# Fitting a minibinder to a DNA repair protein

The surface this binder covers is mostly helical, with exposed hydrophobic side chains among polar ones and loops along its edges. It belongs to methylated-DNA--[protein]-cysteine S-methyltransferase from Photobacterium.

Target sequence: MAVMMYYDVIDTVLGKIYLLADSKGLRQLTVGSAGFCPDSSWEHDPDAMKPYTNQLTEYLSGKRQKFTIPLAPQGTPFQQQVWQTLTEIPFGETFNYQQIADKLGTSNAAPAIGITRNVNPIPIIIPCHRVLNSNNSLCNYRYGQEVVSQLLALESGQLSLIPTIIK

Starting minibinder, 72 residues: SMEELMPRIADEAEEFIRNYDFEDQELKENMLKLLKMLRDGEVDDYGDQLRVVAHNLAQYDDRFQDAYEILA

A model of the two together, with the target as the first chain:
């Protein structure tokens, strides 16, 4: 079986977060709405997903600033270059589109960078929340600007996004 | 042919983008700007960049998933 897809879910202040991986690495992170449903072909395997869920939990609790898990986002060669470049934005910092374009070595890439950020399959870990929009304000995020605000507040040391009190 | 297909996909994408009610205006503006740059010859890899637009639009309309796959 060359491609077996595994997933797990964790509960966070941001809601349920689903992680999907295969033998090449993490493929997808979804901040779940009530309607999200894992594909029936995916195997729920918390043990297989432990390396990914452990690091995400550590990050969301404020105890991790860098990820060392393998990432395998699916996209065009250009999209993969953009997502890789986003991973280079340090924890707690923000870059605008021109700074990303400069790191890619292409001066006319800014519109495509903005488009590519929007379809980031592994948000949080590929840190598109660290990218400012054209007006240097918080980006419009697929899961809402509140999620961006919470991630940036976590990175400034102001909160944890993992529930610490069991009810 | 691909030479005939790519401009037609770009035209369909532009028409869709201009008529769709996007909540994210920056995304809309970035897509229209990229399509203009494609028309003006300001991009090195037309097909690859059109795929970037098609990939985004596939979230809204399945015809652009077909375009994304065809442009591969």
């Amino acid at each position: 079986m060359a491609v077996m897809m595994y997933y797990d879910v964790i509960d966070t202040v941001l809601g349920k977060i689903y992680l999907l991986a295969d033998s090449k690495g993490l493929r997808q992170l979804t901040v779940g709405s009530a309607g999200f449903c894992p594909d029936s072909s995916w195997e729920h395997d918390p043990d297989a997903m432990k390396p990914y869920t452990n690091q995400l939990t550590e990050y969301l609790s404020g105890k991790r600033q860098k990820f060392t898990i393998p990432l395998a986002p699916q996209g065009t060669p250009f999209q993969q270059q953009v997502w890789q470049t986003l991973t280079e934005i340090p924890f707690g910092e923000t870059f605008n589109y021109q700074q990303i374009a400069d790191k890619l070595g292409t001066s006319n890439a800014a519109p495509a960078i903005g488009i590519t950020r929007n379809v980031n399959p592994i948000p949080i870990i590929i840190p598109c929340h660290r990218v400012l929009n054209s007006n240097n304000s918080l980006c419009n995020y697929r899961y809402g600007q509140e999620v961006v605000s919470q991630l940036l507040a976590l990175e400034s040391g102001q909160l944890s996004l993992i529930p610490t009190i069991i009810k | 042919s691909m030479e005939e297909l790519m401009p037609r996909i770009a035209d369909e994408a532009e028409e869709f983008i201009r008529n769709y009610d996007f909540e994210d205006q920056e995304l809309k503006e970035n897509m229209l700007k990229l399509l203009k740059m494609l028309r003006d010859g300001e991009v090195d890899d037309y097909g690859d960049q059109l795929r970037v637009v098609a990939h985004n639009l596939a979230q809204y309309d399945d015809r652009f998933q077909d375009a994304y796959e065809i442009l591969a």

The binder meets the target mainly through its helices 2 and 3. Every residue named here with a number above 72 is the target's, and the rest are the binder's. A script makes each variant from the best design so far, called the parent, and the two are then compared. All structures and binding effects come from computation, not experiment.

## 1. What do E26T, N30L and D48W do together?

With E26T, N30L and D48W, predicted affinity is far lower. In the parent's helix 2, Glu26 hydrogen-bonds to the target's Tyr97 and Ser134, and Asn30 rests against Pro111 and Ile115. Asp48, in helix 3, only grazes the target. The variant cannot be placed reliably, so no single edit can be blamed.

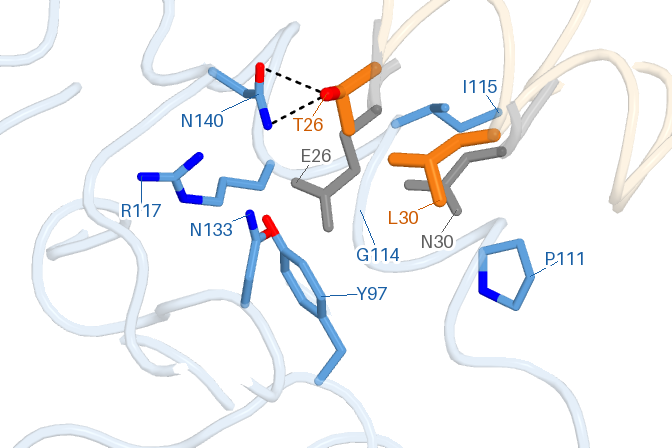
N30L and E26T near target Tyr97, Pro111 and Ile115, with old side chains gray, new ones orange and target residues blue. Dashes in these pictures mark polar contacts in a single prediction; a bond that most other predictions lack is treated as absent in the text.

## 2. How do L27Y, N30F and V52M fare?

The L27Y, N30F and V52M variant ranks worse. Tyr27 keeps the leucine's contacts with the target's Ile115 and Asn118, but Phe30 and Met52 both leave Ile115 for other partners, and the unedited Met31 loses it too. The larger side chains may loosen the fit around this isoleucine.

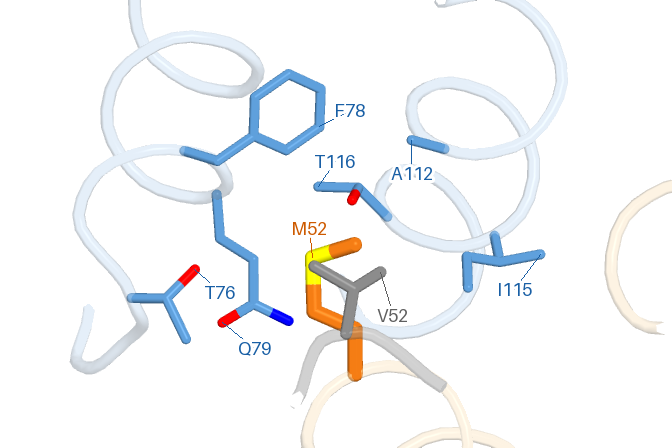
V52M near target Phe78, Gln79 and Ile115.

## 3. What about E26F, L27I and R51L?

Computed binding goes down with E26F, L27I and R51L. Phe26 still touches the target's Tyr97 but cannot make glutamate's hydrogen bonds. Ile27 loses Ile115, while Leu51 meets Thr76 as the arginine does. The losses in helix 2 plausibly outweigh Val52's new contacts with Phe78 and Ala112.

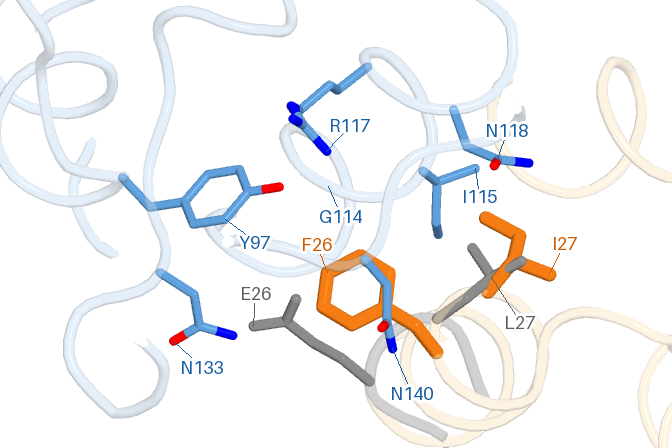
E26F and L27I near target Tyr97, Ile115 and Asn118.

## 4. Does K33A make a difference?

K33A is expected to reduce affinity sharply. Lysine and alanine both touch the target's Pro111 from helix 2, so the contacts do not explain the drop. Lysine's charge or long hydrocarbon stem may matter.

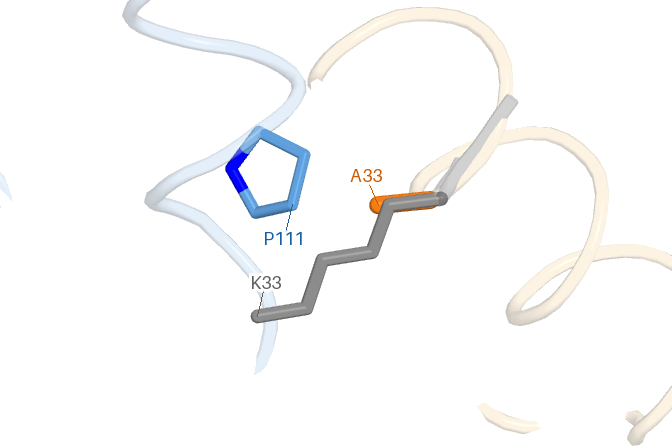
K33A beside target Pro111.

## 5. What does tyrosine do at position 53?

V53Y makes a far poorer predicted binder. Val53, in helix 3, only brushes the target's Ile115, and the variant has no dependable bound structure. A large ring may not fit where the valine sits.

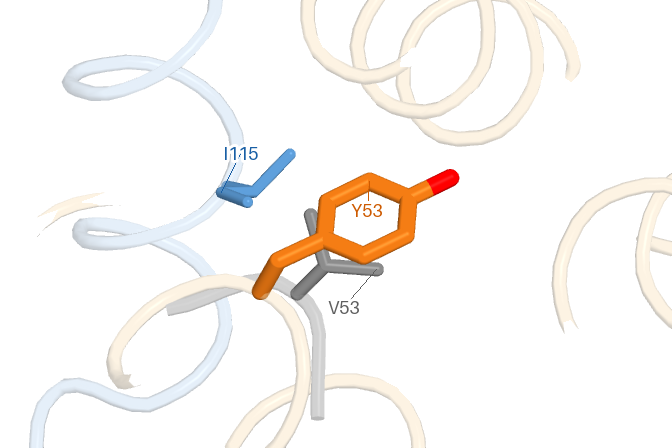
V53Y beside target Ile115.

## 6. What does leucine do at position 54?

With A54L, predicted affinity is higher. Neither residue makes lasting contact with the target, but Asp48, on the same helix, gains a hydrogen bond to the target's Thr76. The benefit may be indirect, through how helix 3 is seated. This variant becomes the parent.

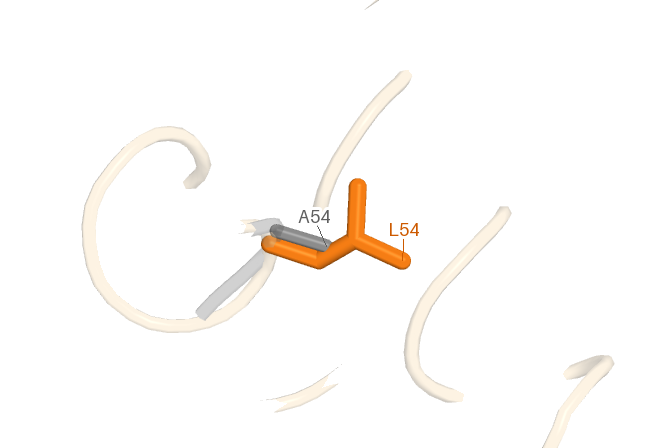
A54L, with no target residue close enough to be drawn.

## 7. How does histidine compare at position 27?

L27H ranks far worse. His27 reaches the same target residues as the leucine, Ile115 and Asn118, so the difference may be chemical: a polar ring is likely a poorer partner for isoleucine.

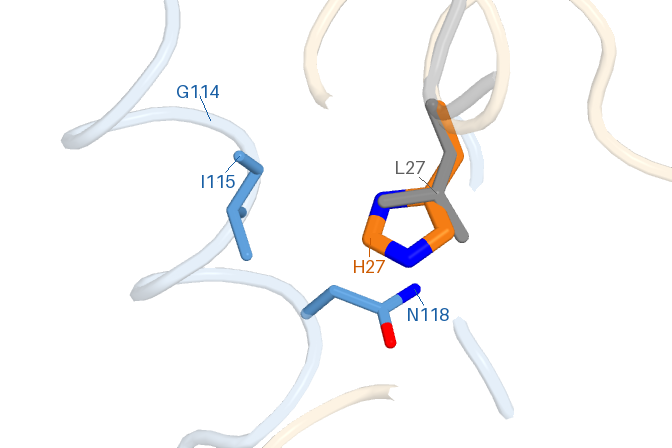
L27H near target Gly114, Ile115 and Asn118.

## 8. What follows from N30L, L34I and R51T?

N30L, L34I and R51T send computed binding far down. In the parent, Asn30 and Leu34 together cover the target's Pro111, Ala112 and Ile115, while Arg51 lies against Thr76. The variant's placement is too uncertain to show which contacts survive.

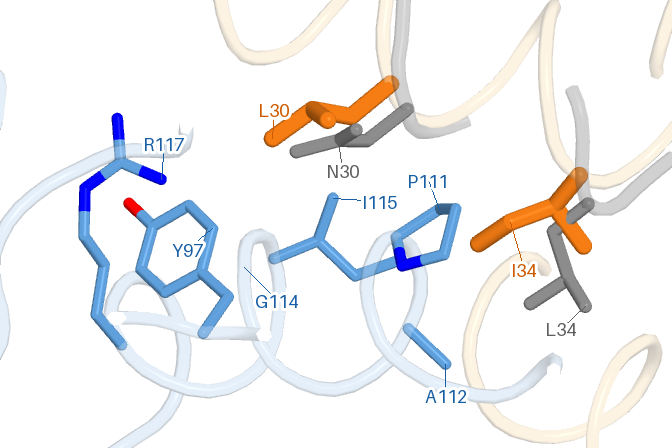
N30L and L34I near target Pro111, Ala112 and Ile115.

## 9. What happens with serine at position 34?

L34S gives much lower predicted affinity. Leu34 presses against the target's Ala112 and Ile115, whereas the small, polar serine hardly reaches them. Asn30 also loses Ile115. New hydrogen bonds from Asp48 and Asn56 to the target's backbone apparently cannot replace that hydrophobic cover.

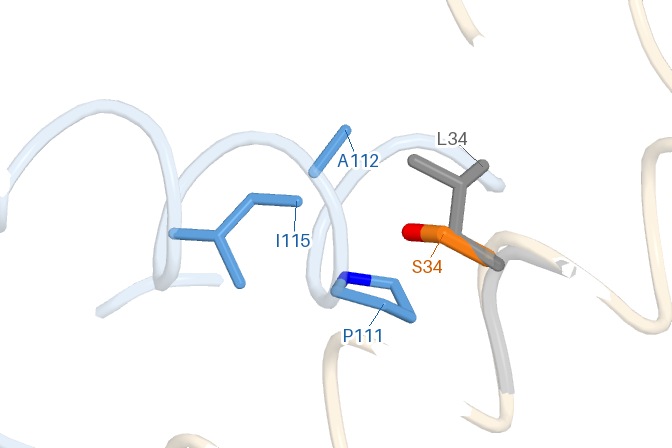
L34S near target Pro111, Ala112 and Ile115.

## 10. How do N30I, L34M and Q59D combine?

Together, N30I, L34M and Q59D rank far worse. Ile30 and Met34 keep their positions' target partners, but the shorter, charged Asp59 loses glutamine's hydrogen bond from helix 3 to Asn118. Glu26 also lets go of Ser134. Either loss could contribute, though the edits cannot be separated.

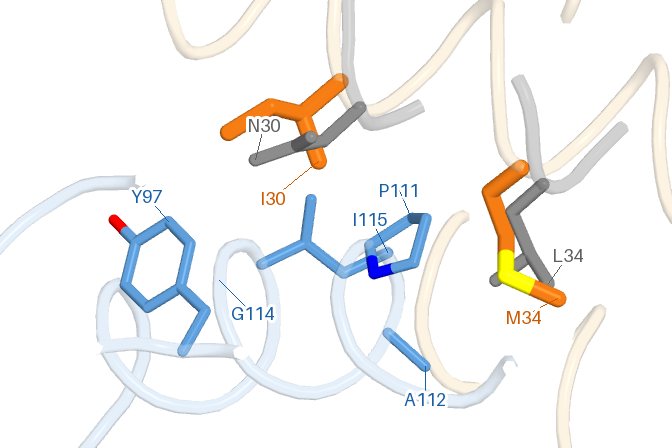
N30I and L34M near target Pro111, Ala112 and Ile115.

## 11. What does N30F do alone?

N30F is expected to reduce affinity greatly. Asn30 sits against the target's Pro111 and Ile115, and with phenylalanine there is no trustworthy model of the complex. Every variant with a larger hydrophobic residue here ranks below its parent, suggesting that a compact, polar one suits the site.

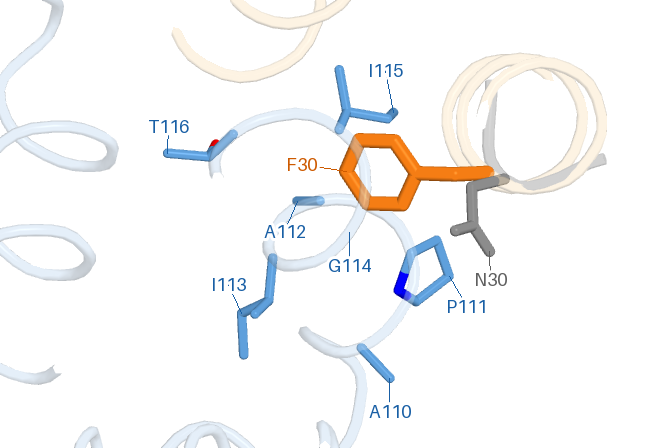
N30F near target Pro111, Gly114 and Ile115, with the variant laid onto the parent's pose.

## 12. What does V52M do alone?

V52M yields a much poorer predicted binder. From helix 3, Val52 touches the target's Gln79 and Ile115, and methionine trades Ile115 for Phe78. Asn30 and Leu34 also lose Ile115, and Gln59 loses its bond to Asn118, as though the longer side chain shifts the binder.

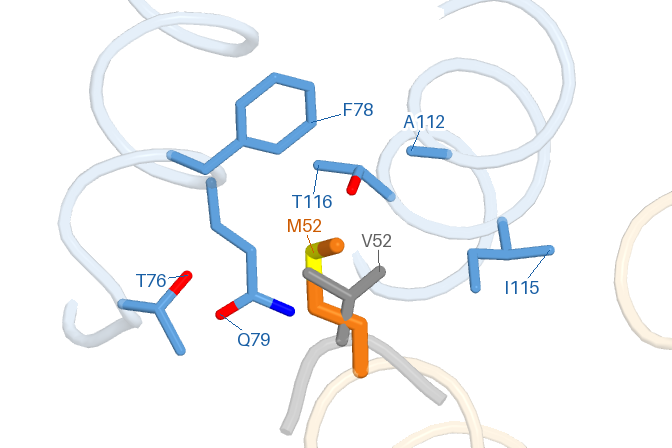
V52M among target Phe78, Gln79, Ala112 and Ile115.

## 13. Where do D24N, M31I and Q59L lead?

Predicted affinity is far lower with D24N, M31I and Q59L. Asn24, in a loop, retains the hydrogen bond to the target's Asn140, and Ile31 stays on Ile115. Leu59 cannot form glutamine's bond to Asn118, while Asn30 and Leu34 slip off Ile115. As in variant 10, replacing Gln59 is a possible cause.

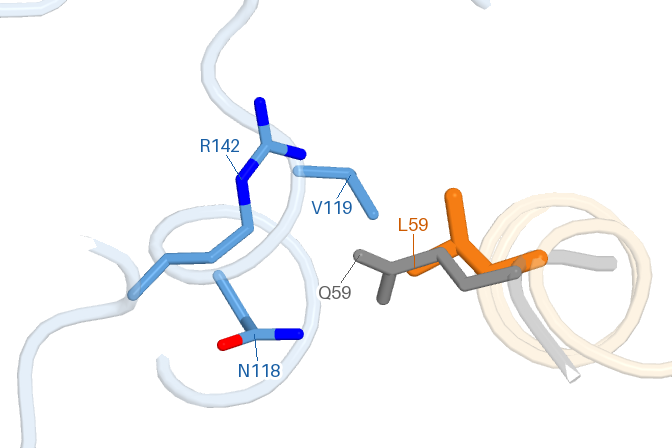
Q59L near target Asn118, Val119 and Arg142.

## 14. How does leucine compare at position 52?

With V52L, computed binding goes down steeply. Leu52 keeps valine's target partners and adds Phe78 and Ala112, but Asn30 and Leu34 lose Ile115, and Asp48 loses its bond to Thr76. Extra contact at one position seems to cost the fit elsewhere.

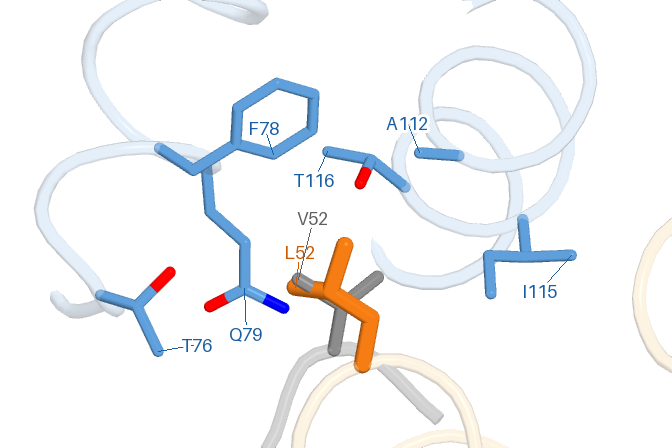
V52L among target Phe78, Gln79, Ala112 and Ile115.

## 15. How does isoleucine compare at position 52?

V52I leaves predicted affinity about the same, so the parent stays. Ile52 holds the target's Gln79 and Ile115 and adds Phe78, with no losses elsewhere. Like valine, isoleucine branches next to the backbone, which may be why it is tolerated where leucine and methionine are not.

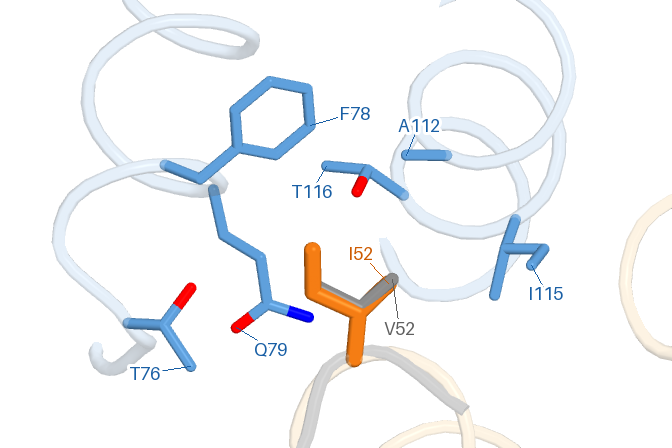
V52I near target Phe78, Gln79 and Ile115.

## 16. What happens with valine at position 31?

M31V ranks far worse. Met31 reaches from helix 2 to the target's Ile115, and valine may be too short to do so. That remains a guess, since the variant's bound position is unresolved.

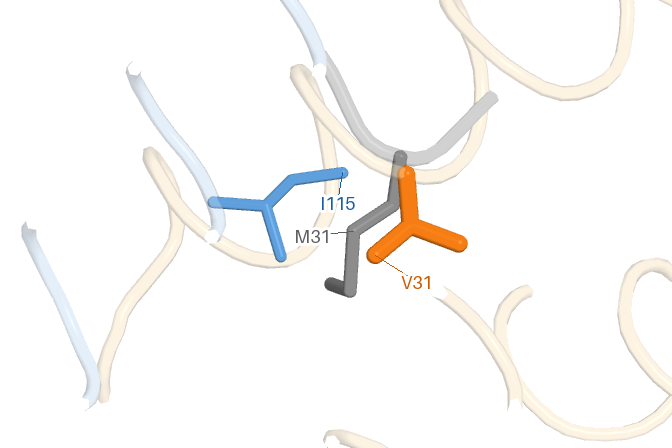
M31V beside target Ile115.

## 17. What do I17T, M31I and H55S do together?

Computed binding goes up with I17T, M31I and H55S, and all three carry forward. Position 17, in helix 1, has no lasting target contact before or after, and Ile31 keeps methionine's contact with Ile115. In helix 3, Ser55 preserves histidine's hydrogen bond to Gln79 while shedding its packing against Gln79 and Val119.

Asp48 gains a bond to the backbone of the target's Phe78, but that also appears in poorer variants. A smaller residue at 55 may ease the fit, though no edit can be credited alone.

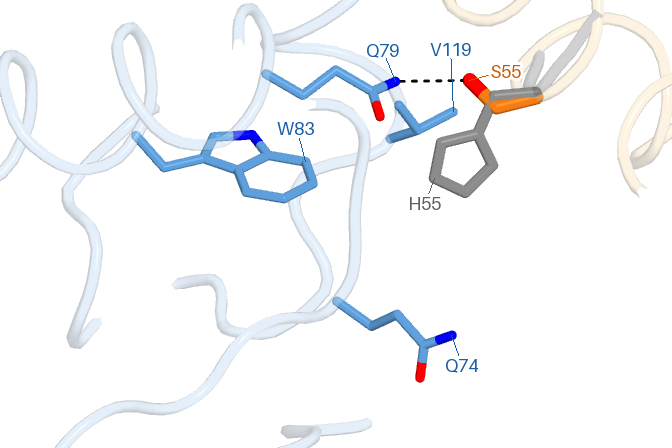
H55S near target Gln79, Trp83 and Val119.

## 18. Does N56A make a difference?

N56A is expected to enhance affinity, and it joins the parent. Asn56, in helix 3, lies against the target's Ile115 and Val119 and hydrogen-bonds to Asn118, whereas alanine only skims the hydrophobic pair. Met37 gains contact with Pro111, while Glu26 and Asp48 lose bonds to Ser134 and the Phe78 backbone, respectively.

These contacts alone do not explain the gain. Alanine favors helices, and it may spare the cost of burying a polar amide.

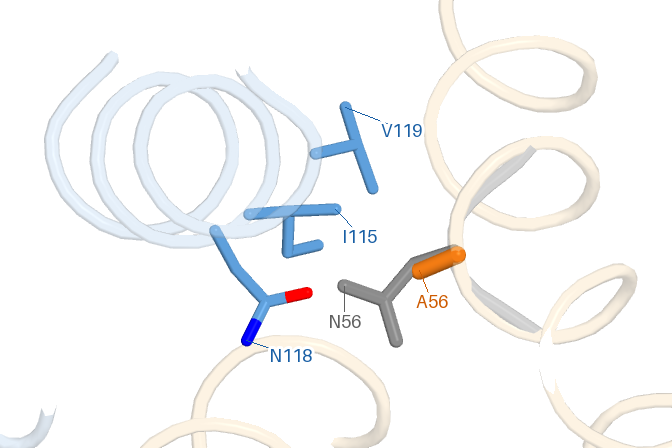
N56A near target Ile115, Asn118 and Val119.

## 19. What does leucine do at position 48?

D48L makes a far poorer predicted binder. It exchanges aspartate's hydrogen bond to the target's Thr76 for hydrophobic contact with Phe78, and Val52 loses Gln79. The polar link appears to be worth more here.

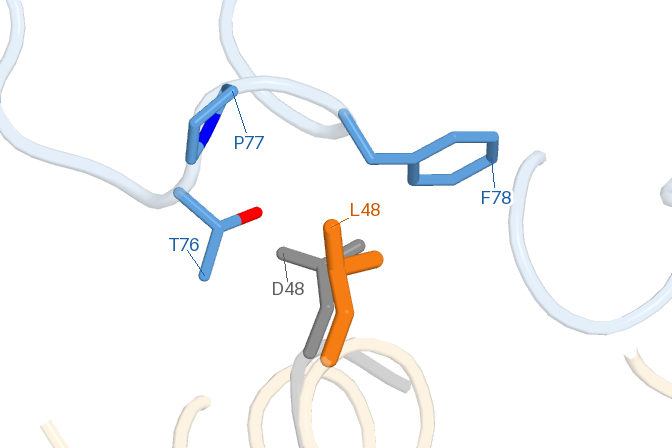
D48L near target Thr76, Pro77 and Phe78.

## What does this target want from a binder?

The best design is variant 18, which carries I17T, M31I, A54L, H55S and N56A. It ranks far better than the start, and its interface is predicted with confidence.

Final sequence: SMEELMPRIADEAEEFTRNYDFEDQELKENILKLLKMLRDGEVDDYGDQLRVVLSALAQYDDRFQDAYEILA

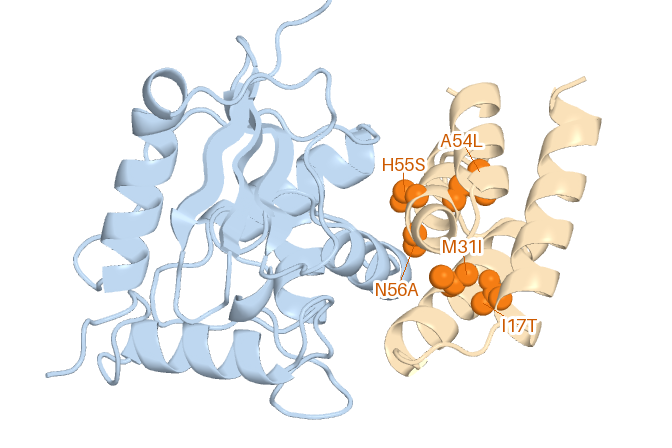
The final complex, with the target pale blue, the binder pale orange and side chains that differ from the start as orange spheres.

The predictions favor a close fit around the target's Ile115. The binder supplies it with leucines at 27 and 34, a compact asparagine at 30, isoleucine or methionine at 31, and valine or isoleucine at 52. Nearby, Lys33 and Met37 cover the target's Pro111, and lysine is strongly preferred to alanine at 33.

Around that center, the predictions favor polar partners. The binder's Asp24 hydrogen-bonds to Asn140, Asp48 to Thr76, Ser55 to Gln79 and Gln59 to Asn118, while Glu26 bonds to Tyr97 and forms a salt bridge with Arg117. Of these positions, only 48 is tested by a single edit. Helix 3 also does better with a small alanine at 56 and with leucine at 54, away from direct contact.

The predictions argue against polar residues at 27 or 34, valine at 31, aromatic rings at 30 or 53, and trading the outer hydrogen bonds for hydrophobic contact. They also disfavor leucine or methionine at 52, which pick up new contacts while other binder residues lose hold of Ile115.